Biochemist: The target is small ribosomal subunit protein bS20 from an Acidobacteriota bacterium, and the binder is an antibody Fv.

Target sequence: MPNVKSAEKRMRQNVRRRSNNRRRRSEMRTEIKRFRQLLSDKKVDDARDVLKGVYSVIDRTAQHGVIHSNTAARYKSRLAKHLNESAS

Starting design: VH: EVQLVQSGAEVKKPGASVKVSCKASGYTFTSNDMHWVRQAPGQGLEWIGGIDPANGNAFYRRKFQGRVTMTADTSTSTVYMELSSLRSEDTAVYYCAREDDIYPGVLDYWGQGTLVTVSS VL: DVQVTQSPSSLSASVGDRVTITCRSSQSIDYSGGDRGLSWYLHKPGKAPQLLIYEIDARASGVPDRFSGSGSGTDFTLTISSLQPEDFATYYCQQHYGRSITFGQGTKVEIK

The predicted pose of the binder on its target:
């Protein structure tokens, strides 16, 4: 019976890990959405002011292994591009 | 707010070419790639290719390479898709679709579609 | 080139039913992003397709809570928790790899 109890423990740990990763992705997406909303509202200076915080959330999400480092770099590059094109 | 408005229906003979337009409004035109997707009668969605309007670089599904050309005109915020050497199996509704500015490959807004009919 | 296959090709269901559509990719996709991602679309005849789910499990703006996405590896699921009359449509999963996009063949959902 030890294999059954070990499998049950691994299942519970996997559920918690997936829930934490989903929460971290959702938090990152919320901060990206906040930045995009500021640009949509023509609040370019406010968007610029929050950008470093958005980068920090993206980087922490990658540090926890929730997204690849390449994905984090891509998101940051696309955010910067959007800011620059909105500031023109 | 975001709108993609396409040109009207076309009827073409085999061997001809068709050029469909997609005029974008409600966002910064150069911040998003634009894609083209078609649906033939009774069939599913089929990706054709896309273009980055900031630099004019287009990329095509291999199946269409050599027959399709995509261009963008930033002065009118319009993307064009031209398909040449038309065959009856090219009969379809053609959609333009905008790629999300952050999440690659996500088509968040679509045009109304343009019916292209190829018949002899 | 990545292939995606949906199951079933069609189904009939009643209002209020829980509906599950599966999508299988020939290449692994996970929440870590990489070069690949998975999305779901709704398409009604005579209308433009509509984005429902992106990045496996994120709902697009304005999409009701009854729609959810899940999955990892090669197996993905769109769930409609309580089918409504307006949910009669064909549903497509879509994968991207780099700049390339591939759609599943579609799942037609018919209301009984």
């Amino acid at each position: 019976m030890p294999n059954v109890k070990s499998a049950e423990k691994r299942m519970r740990q996997n559920v918690r890990r997936r829930s934490n990763n989903r929460r971290r992705r959702s938090e990152m997406r919320t901060e990206i959405k906040r930045f995009r909303q500021l640009l949509s509202d023509k609040k370019v200076d406010d968007a610029r002011d929050v950008l470093k915080g958005v980068y920090s959330v993206i980087d922490r999400t990658a540090q926890h292994g929730v997204i690849h480092s390449n994905t984090a770099a891509r998101y940051k590059s696309r955010l910067a591009k959007h800011l620059n094109e909105s500031a023109s | 707010e975001v709108q993609l408005v396409q040109s009207g229906a076309e009827v073409k003979k085999p061997g001809a070419s068709v050029k469909v337009s997609c005029k974008a409004s409600g966002y910064t035109f150069t911040s998003n790639d634009m894609h083209w997707v078609r649906q033939a009668p009774g069939q599913g969605l089929e990706w054709i290719g896309g273009i980055d309007p900031a630099n004019g670089n287009a990329f095509y599904r291999r199946k269409f390479q050599g027959r399709v050309t995509m261009t963008a005109d930033t002065s009118t915020s319009t993307v064009y898709m031209e398909l040449s050497s038309l065959r009856s199996e090219d009969t379809a509704v053609y959609y333009c679709a905008r790629e999300d500015d952050i999440y690659p490959g996500v088509l968040d807004y679509w045009g109304q579609g343009t019916l292209v009919t190829v018949s002899s | 080139d990545v292939q995606v296959t949906q199951s079933p090709s069609s189904l009939s269901a009643s209002v209020g039913d829980r509906v599950t559509i599966t999508c299988r990719s020939s290449q692994s996709i996970d929440y870590s992003g990489g070069d690949r991602g998975l999305s779901w679309y709704l398409h009604k005849p005579g209308k433009a397709p509509q984005l429902l789910i992106y990045e496996i499990d994120a709902r697009a703006s304005g999409v009701p809570d009854r729609f959810s996405g899940s999955g990892s590896g090669t197996d993905f699921t769109l769930t409609i928790s309580s089918l409504q009359p307006e949910d009669f449509a064909t549903y497509y999963c879509q994968q991207h790899y780099g700049r390339s996009i591939t759609f599943g063949q579609g799942t037609k959902v018919e209301i009984k």

Where do they meet?

Structural biologist: On a largely helical, arginine-rich surface. I label binder residues VH or VL, numbered sequentially along each chain, and unlabelled residues are the target's. In CDR-H3, VH E99 pairs with R78, VH D100 and VH D101 pair with R36, and VH I102 nestles among I32, R36, Y75, R78 and L79. CDR-L1 reaches H68, T71 and R74, while VL D57 in CDR-L2 pairs with R22, R25 and R29. All structures and outcomes here are computed, not measured. Each step makes replacements in the template, the best design so far.

Biochemist: Is VH Y103D + VL S32H + VL A58Q harmful or helpful to the complex?

Structural biologist: Neither; it is predicted to be roughly neutral, so the template stays. VH 103 trades packing against Y75 for a salt bridge with R29, VL 32 loses its hydrogen bonds to H68 and T71, and VL 58 moves from R29 to R22. The pose shifts and adds contacts, including VH T28 against H82, so gains may offset losses.

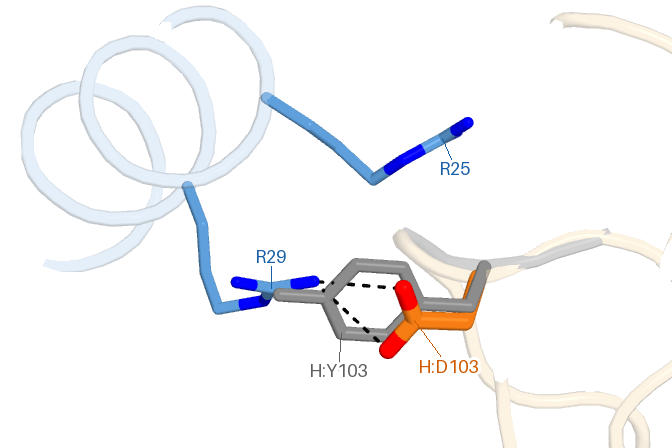
VH Y103D near target R25 and R29, with the old binder overlaid on the new pose, the old side chain gray, the new one orange and target residues blue. Here and below, any dashes link polar atoms that lie close in one sampled model; a bond that most other predictions lack is treated as absent in the text.

Biochemist: Suppose I claim that VL S32L binds better than the template. Agree or disagree?

Structural biologist: Disagree; predicted binding is about equal, and the template stands. The serine lies against I67 and hydrogen-bonds to H68 and T71, whereas leucine only grazes R18, N21, R25 and V66. Those hydrogen bonds therefore seem dispensable.

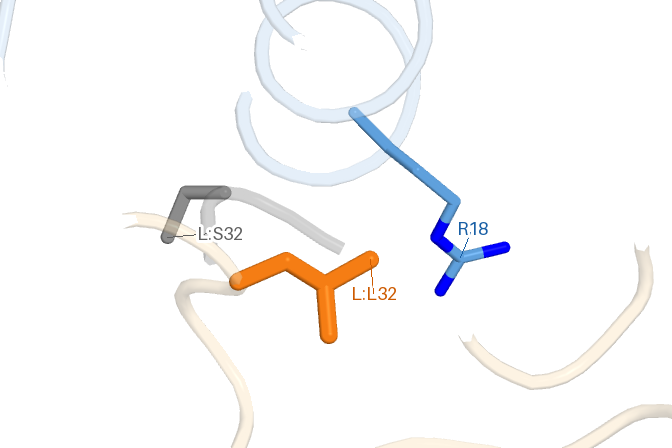
VL S32L near target R18, with the old binder overlaid on the new pose.

Biochemist: Does VH D101Q + VL G33N + VL A58G compromise recognition?

Structural biologist: Yes, predicted recognition suffers. In the template, VH D101 bonds with R36, R78 and H82, VL G33 skims H68 and T71, and VL A58 rests on R29. The variant has no reliable pose, so contacts cannot tell us which replacement hurts.

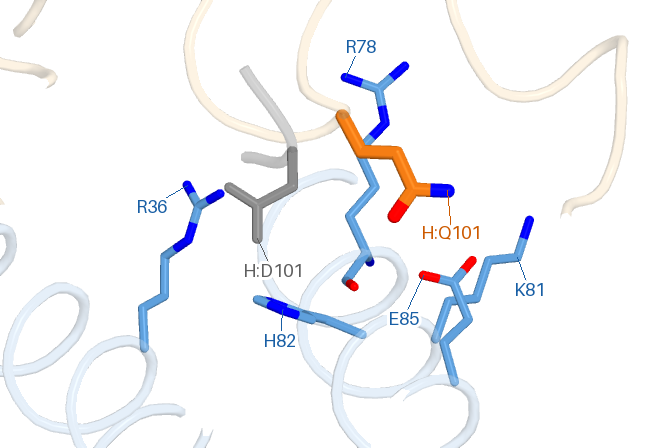
VH D101Q with target R36, R78, K81, H82 and E85.

Biochemist: Does VH D33P + VH A54G + VL G33D harm or help?

Structural biologist: Neither, by the prediction, and the template is unchanged. VH 33 has no stable target contact either way, VH 54 loses a faint touch on K81 and E85, and VL 33 still only brushes T71. The pose shifts, but these positions look peripheral.

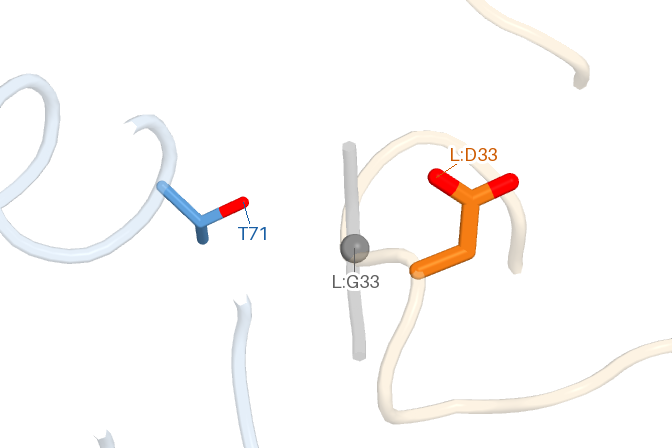
VL G33D beside target T71.

Biochemist: My claim is that VH D101N makes a better binder. Do you agree?

Structural biologist: Agreed, it is predicted to bind better and becomes the template. Asparagine replaces the R36 salt bridge with a hydrogen bond and gives up the bonds to R78 and H82. In the shifted pose, VH S31 hydrogen-bonds to E85, VH Y103 meets I32, and VL S32 gains a backbone hydrogen bond with H68. Perhaps a negative charge here is unnecessary beside VH D100 and unwelcome near E85.

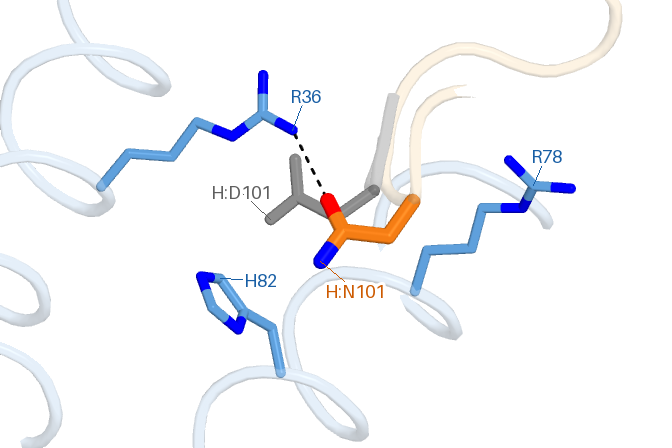
VH D101N with target R36, R78 and H82.

Biochemist: Is recognition compromised by VL D30S + VL D35P + VL D57L?

Structural biologist: Yes, severely, in the prediction. VL D30 has no lasting contact, but VL D35 pairs with R74 and VL D57 with R25 and R29. Proline and leucine cannot make those salt bridges, a plausible cause, although no trustworthy pose emerges to confirm it.

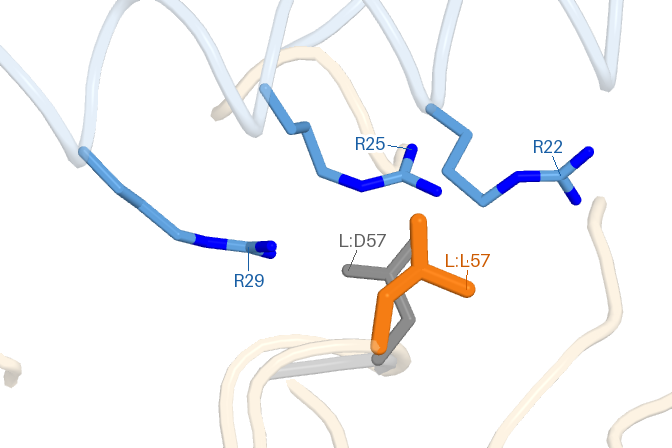
VL D57L, placed on the template's pose, with target R22, R25 and R29.

Biochemist: Is VH T30E + VH E99Y + VH I102F harmful or helpful?

Structural biologist: Very harmful, as modelled, and the pose is different. VH 30, formerly just touching K81, now puts a negative charge near E85. VH 99 loses its salt bridge with R78. VH 102 leaves R36, R78 and L79 to lie against R29 and I32, with a backbone hydrogen bond to R25. Repulsion, lost charge pairing and added bulk could each contribute.

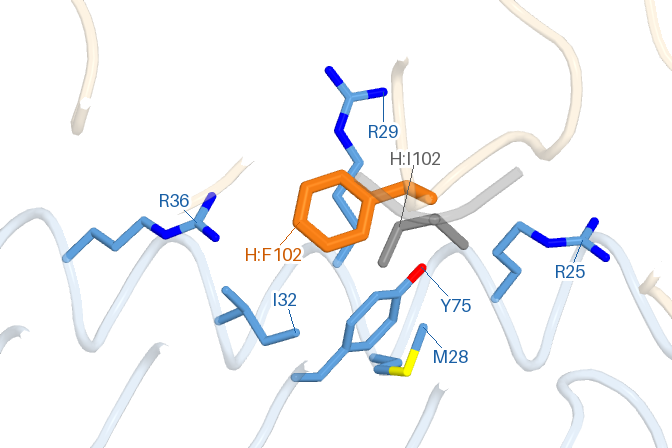
VH I102F with target R25, R29, I32, R36 and Y75, the old binder overlaid on the new pose.

Biochemist: Say VH N101R + VH G105A + VL G33K beats the template. Agree or disagree?

Structural biologist: Agree; computed binding improves, and all three replacements carry forward. VH 101 leaves R36 to pack against and hydrogen-bond with H82 and form a salt bridge with E85. VH 105 still makes no steady contact, and VL 33 remains marginal near H68. Elsewhere, VH I102 takes over a backbone hydrogen bond with R78 from VH D100, among other exchanges. Arginine's reach to an acidic partner is an appealing explanation, but this step doesn't isolate it.

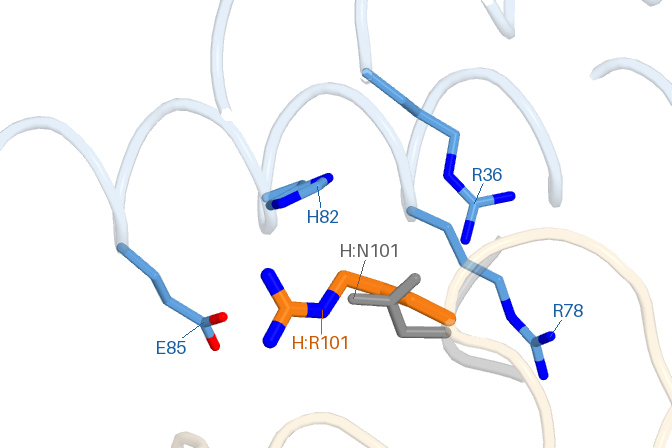
VH N101R with target R36, R78, H82 and E85.

Biochemist: Does VH R101N + VH P104E + VL K33Q compromise recognition?

Structural biologist: Yes, it is predicted to weaken. VH 104 goes from glancing contacts to a salt bridge with R74, and VL 33 loses its slight touch on H68. VH 101 hydrogen-bonds to R36 and H82 but no longer pairs with E85. The new salt bridge apparently cannot make up for losing the arginine, proline's rigidity, or both.

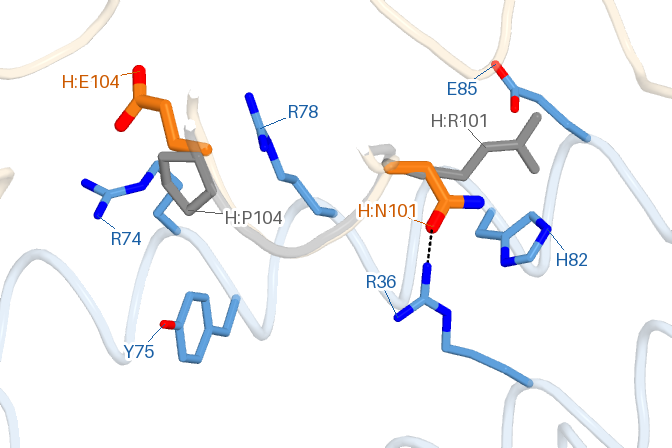
VH R101N + VH P104E with target R36, R74, R78, H82 and E85.

Biochemist: Would VH D100F + VH I102E + VL A58L help or harm the complex?

Structural biologist: The prediction is great harm, with no dependable pose. In the template, VH D100 pairs with R36, VH I102 sits among I32, R36, Y75, R78 and L79, and VL A58 leans on R29. Removing a salt bridge while putting charge into a partly nonpolar patch is probably costly, though the effects can't be separated.

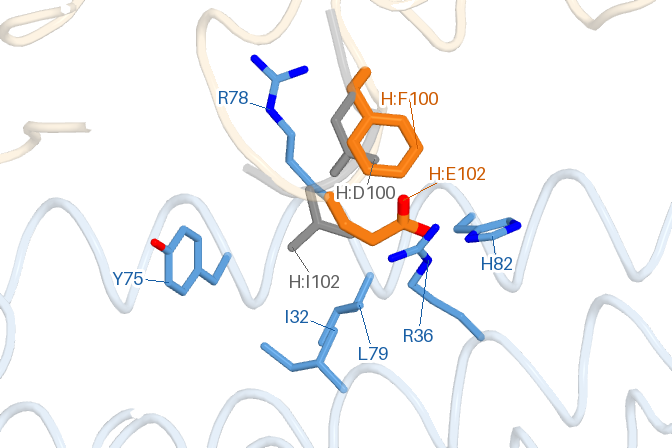
VH I102E + VH D100F with target I32, R36, Y75, R78, L79 and H82.

Biochemist: I propose that VH Y103R + VL E55R + VL D57E binds better. Do you agree?

Structural biologist: I disagree; it is expected to bind far worse. The template's VH Y103 covers R29, I32 and Y75, VL E55 lightly touches R25, R29 and Y75, and VL D57 pairs with R29. New arginines may be repelled by this basic patch, but the variant cannot be placed with confidence.

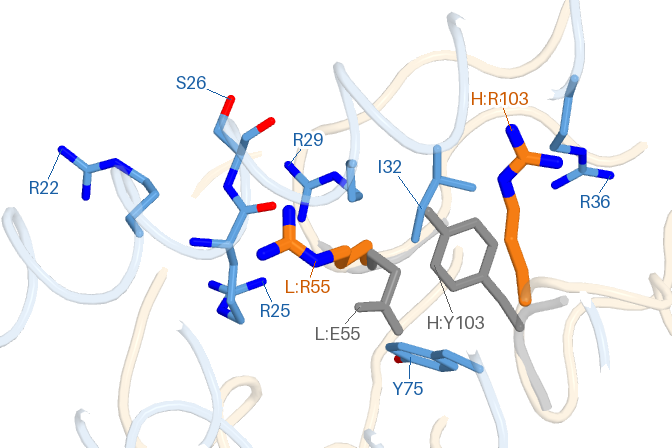
VH Y103R + VL E55R, placed on the template's pose, with target R25, R29, I32 and Y75.

Biochemist: Does VH R101E alone impair recognition?

Structural biologist: Yes, modelled recognition declines. The contacts with H82 and E85 disappear, and in a different pose the glutamate pairs with R36 and makes a backbone hydrogen bond with Y75. This isolates a preference for arginine over glutamate, and suggests that local partners matter more here than the target's overall positive charge.

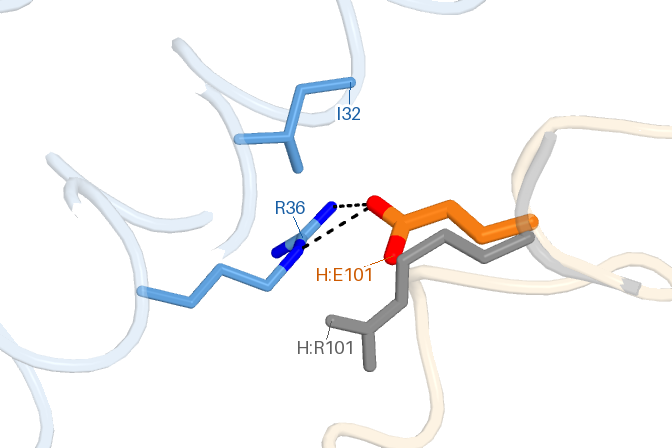
VH R101E with target I32 and R36, the old binder overlaid on the new pose.

Biochemist: Is VH T28N + VH S31H + VH E99Y harmful or helpful?

Structural biologist: Strongly harmful in the prediction, which settles on no convincing pose. Beforehand, VH T28 grazes E85, VH S31 hydrogen-bonds to it, and VH E99 pairs with R78. Both steps containing VH E99Y fare very badly, which casts suspicion on losing that salt bridge, but neither tests it alone.

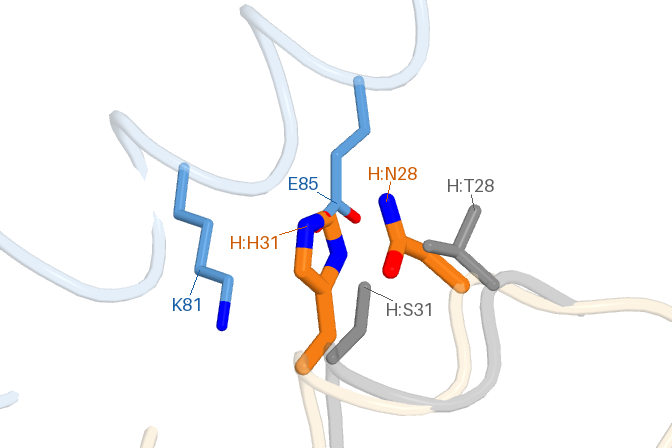
VH S31H + VH T28N, placed on the template's pose, with target K81 and E85.

Biochemist: Take the claim that VH S31K + VH D100L + VH R101F improves binding. Agree or disagree?

Structural biologist: Disagree; predicted binding is much worse, and the pose is uncertain. The replacements remove the serine that bonds to E85, the aspartate paired with R36, and the arginine that engages H82 and E85. Lysine might suit E85, but leucine and phenylalanine are presumably poor substitutes for charged partners.

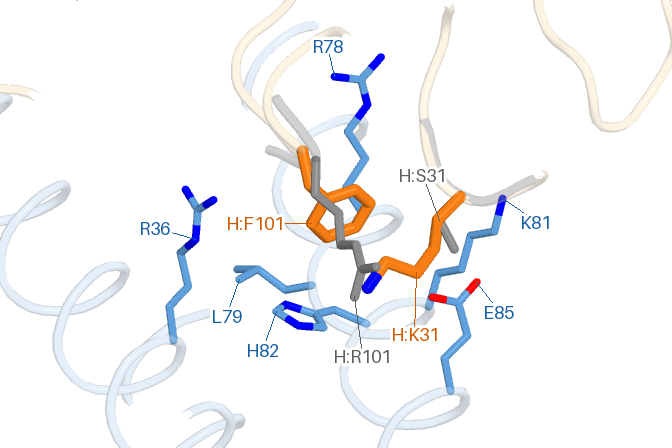
VH R101F + VH S31K, placed on the template's pose, with target R36, R78, H82 and E85.

Biochemist: Does VL S32G + VL R36S + VL G37S compromise recognition?

Structural biologist: No, predicted recognition improves, and this becomes the template. Direct contacts don't explain it: VL 32 loses faint touches from G65 through H68, and the other two positions have no stable contact before or after. Elsewhere, backbone hydrogen bonds form between VL K33 and N70 and between VH D100 and R78, and VH P104 settles against R78, while some packing on R25, R29 and I32 is lost. CDR-L1 may be adopting a more suitable shape.

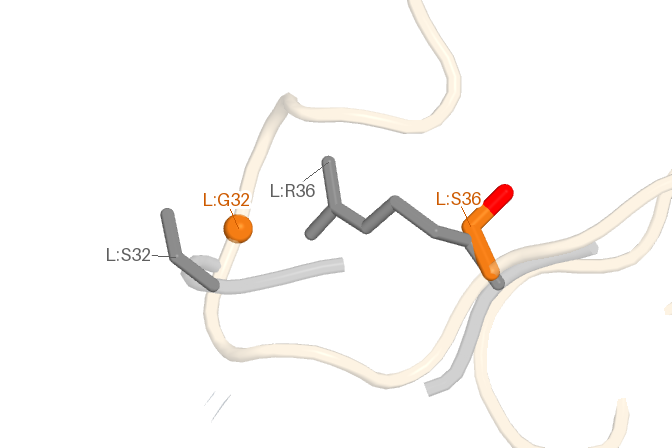
VL S32G + VL R36S, the old binder overlaid on the new pose, with no target residue close enough to draw.

Biochemist: Does VH A54G + VH R101D + VL G32S harm or help?

Structural biologist: It harms the modelled complex. VH 101 exchanges R78, H82 and E85 for a salt bridge with R36, while VH 54 and VL 32 gain only slight touches on K81 and H68, respectively. As the pose shifts, VL K33 and VL E55 lose their backbone hydrogen bonds with N70 and R29. That fits an acid being unfavorable at VH 101, though the other replacements may contribute.

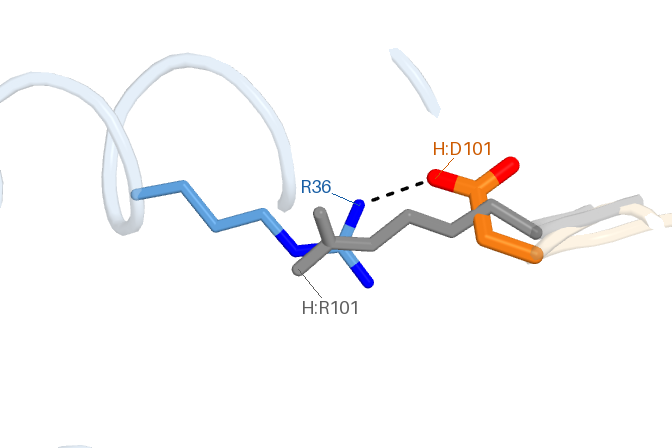
VH R101D with target R36, the old binder overlaid on the new pose.

Biochemist: Would you agree that VH R101E + VL G32S + VL G34N outdoes the template?

Structural biologist: No, it is computed to bind worse. Glutamate at VH 101 again turns from H82 and E85 to R36 and Y75 in a different pose. VL S32 merely brushes R17, and VL 34 loses its backbone hydrogen bonds with T71 and R74. Glycine may suit that close approach, but the glutamate alone could account for the decline.

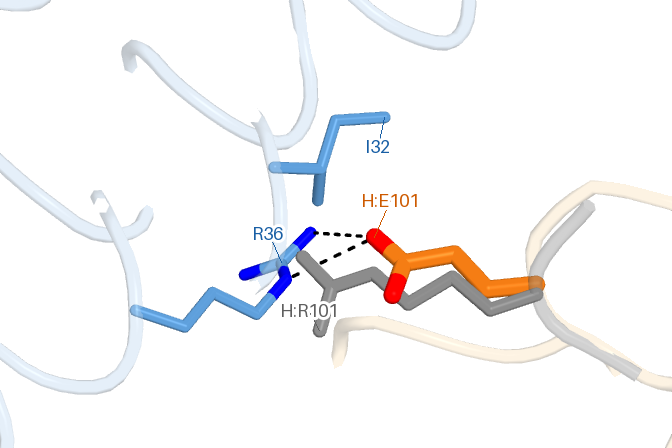
VH R101E with target I32 and R36, the old binder overlaid on the new pose.

Biochemist: Does VL D57N compromise recognition?

Structural biologist: Yes, and the predicted loss is large. Salt bridges with R25 and R29 give way to a hydrogen bond with R29, and VL K33 loses its bond with N70. Asparagine is nearly the same size as aspartate, so the negative charge is probably what matters.

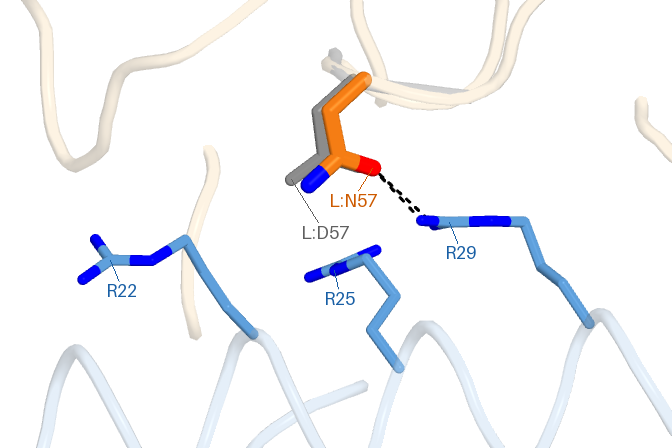
VL D57N with target R22, R25 and R29.

Biochemist: Which design is best overall?

Structural biologist: The one carrying VH D101R + VH G105A + VL S32G + VL G33K + VL R36S + VL G37S. It is predicted to bind far better than the start, with a confidently modelled interface.

Final design: VH: EVQLVQSGAEVKKPGASVKVSCKASGYTFTSNDMHWVRQAPGQGLEWIGGIDPANGNAFYRRKFQGRVTMTADTSTSTVYMELSSLRSEDTAVYYCAREDRIYPAVLDYWGQGTLVTVSS VL: DVQVTQSPSSLSASVGDRVTITCRSSQSIDYGKGDSSLSWYLHKPGKAPQLLIYEIDARASGVPDRFSGSGSGTDFTLTISSLQPEDFATYYCQQHYGRSITFGQGTKVEIK

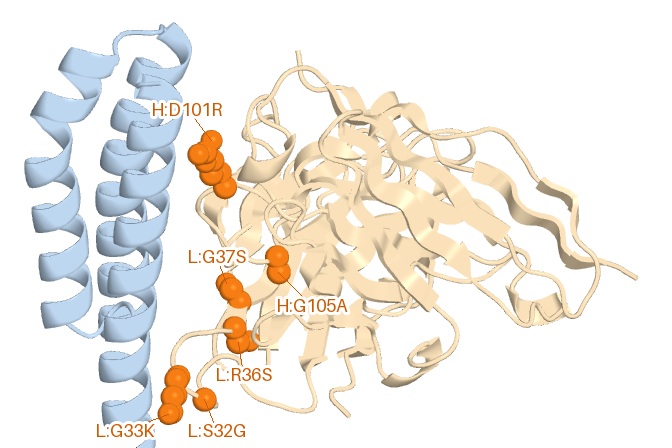
The final complex, with the target pale blue, the binder pale orange and side chains that differ from the start as orange spheres.

Biochemist: So what does this target want from a binder?

Structural biologist: The predictions favor acids facing its arginines: VL D57 at R25 and R29, VH D100 at R36, and VH E99 at R78. The evidence is cleanest for VL D57, as the others change only in combination. At VH 101 they favor arginine, reaching H82 and E85. They also favor keeping the packing of VH I102 against R36, R78 and L79, VH Y103 against I32 and Y75, and VH P104 against R78, although one combination tolerates aspartate at VH 103. In CDR-L1, glycine at VL 32 and serines at VL 36 and VL 37 are favored as a set, with VL K33 and VL G34 making backbone hydrogen bonds to N70, T71 and R74.

They argue against neutralizing VL D57 or putting an acid at VH 101. Less directly, they disfavor bulky uncharged residues at VH 99 and VH 100, glutamate or phenylalanine at VH 102, and new arginines facing the basic patch around R29.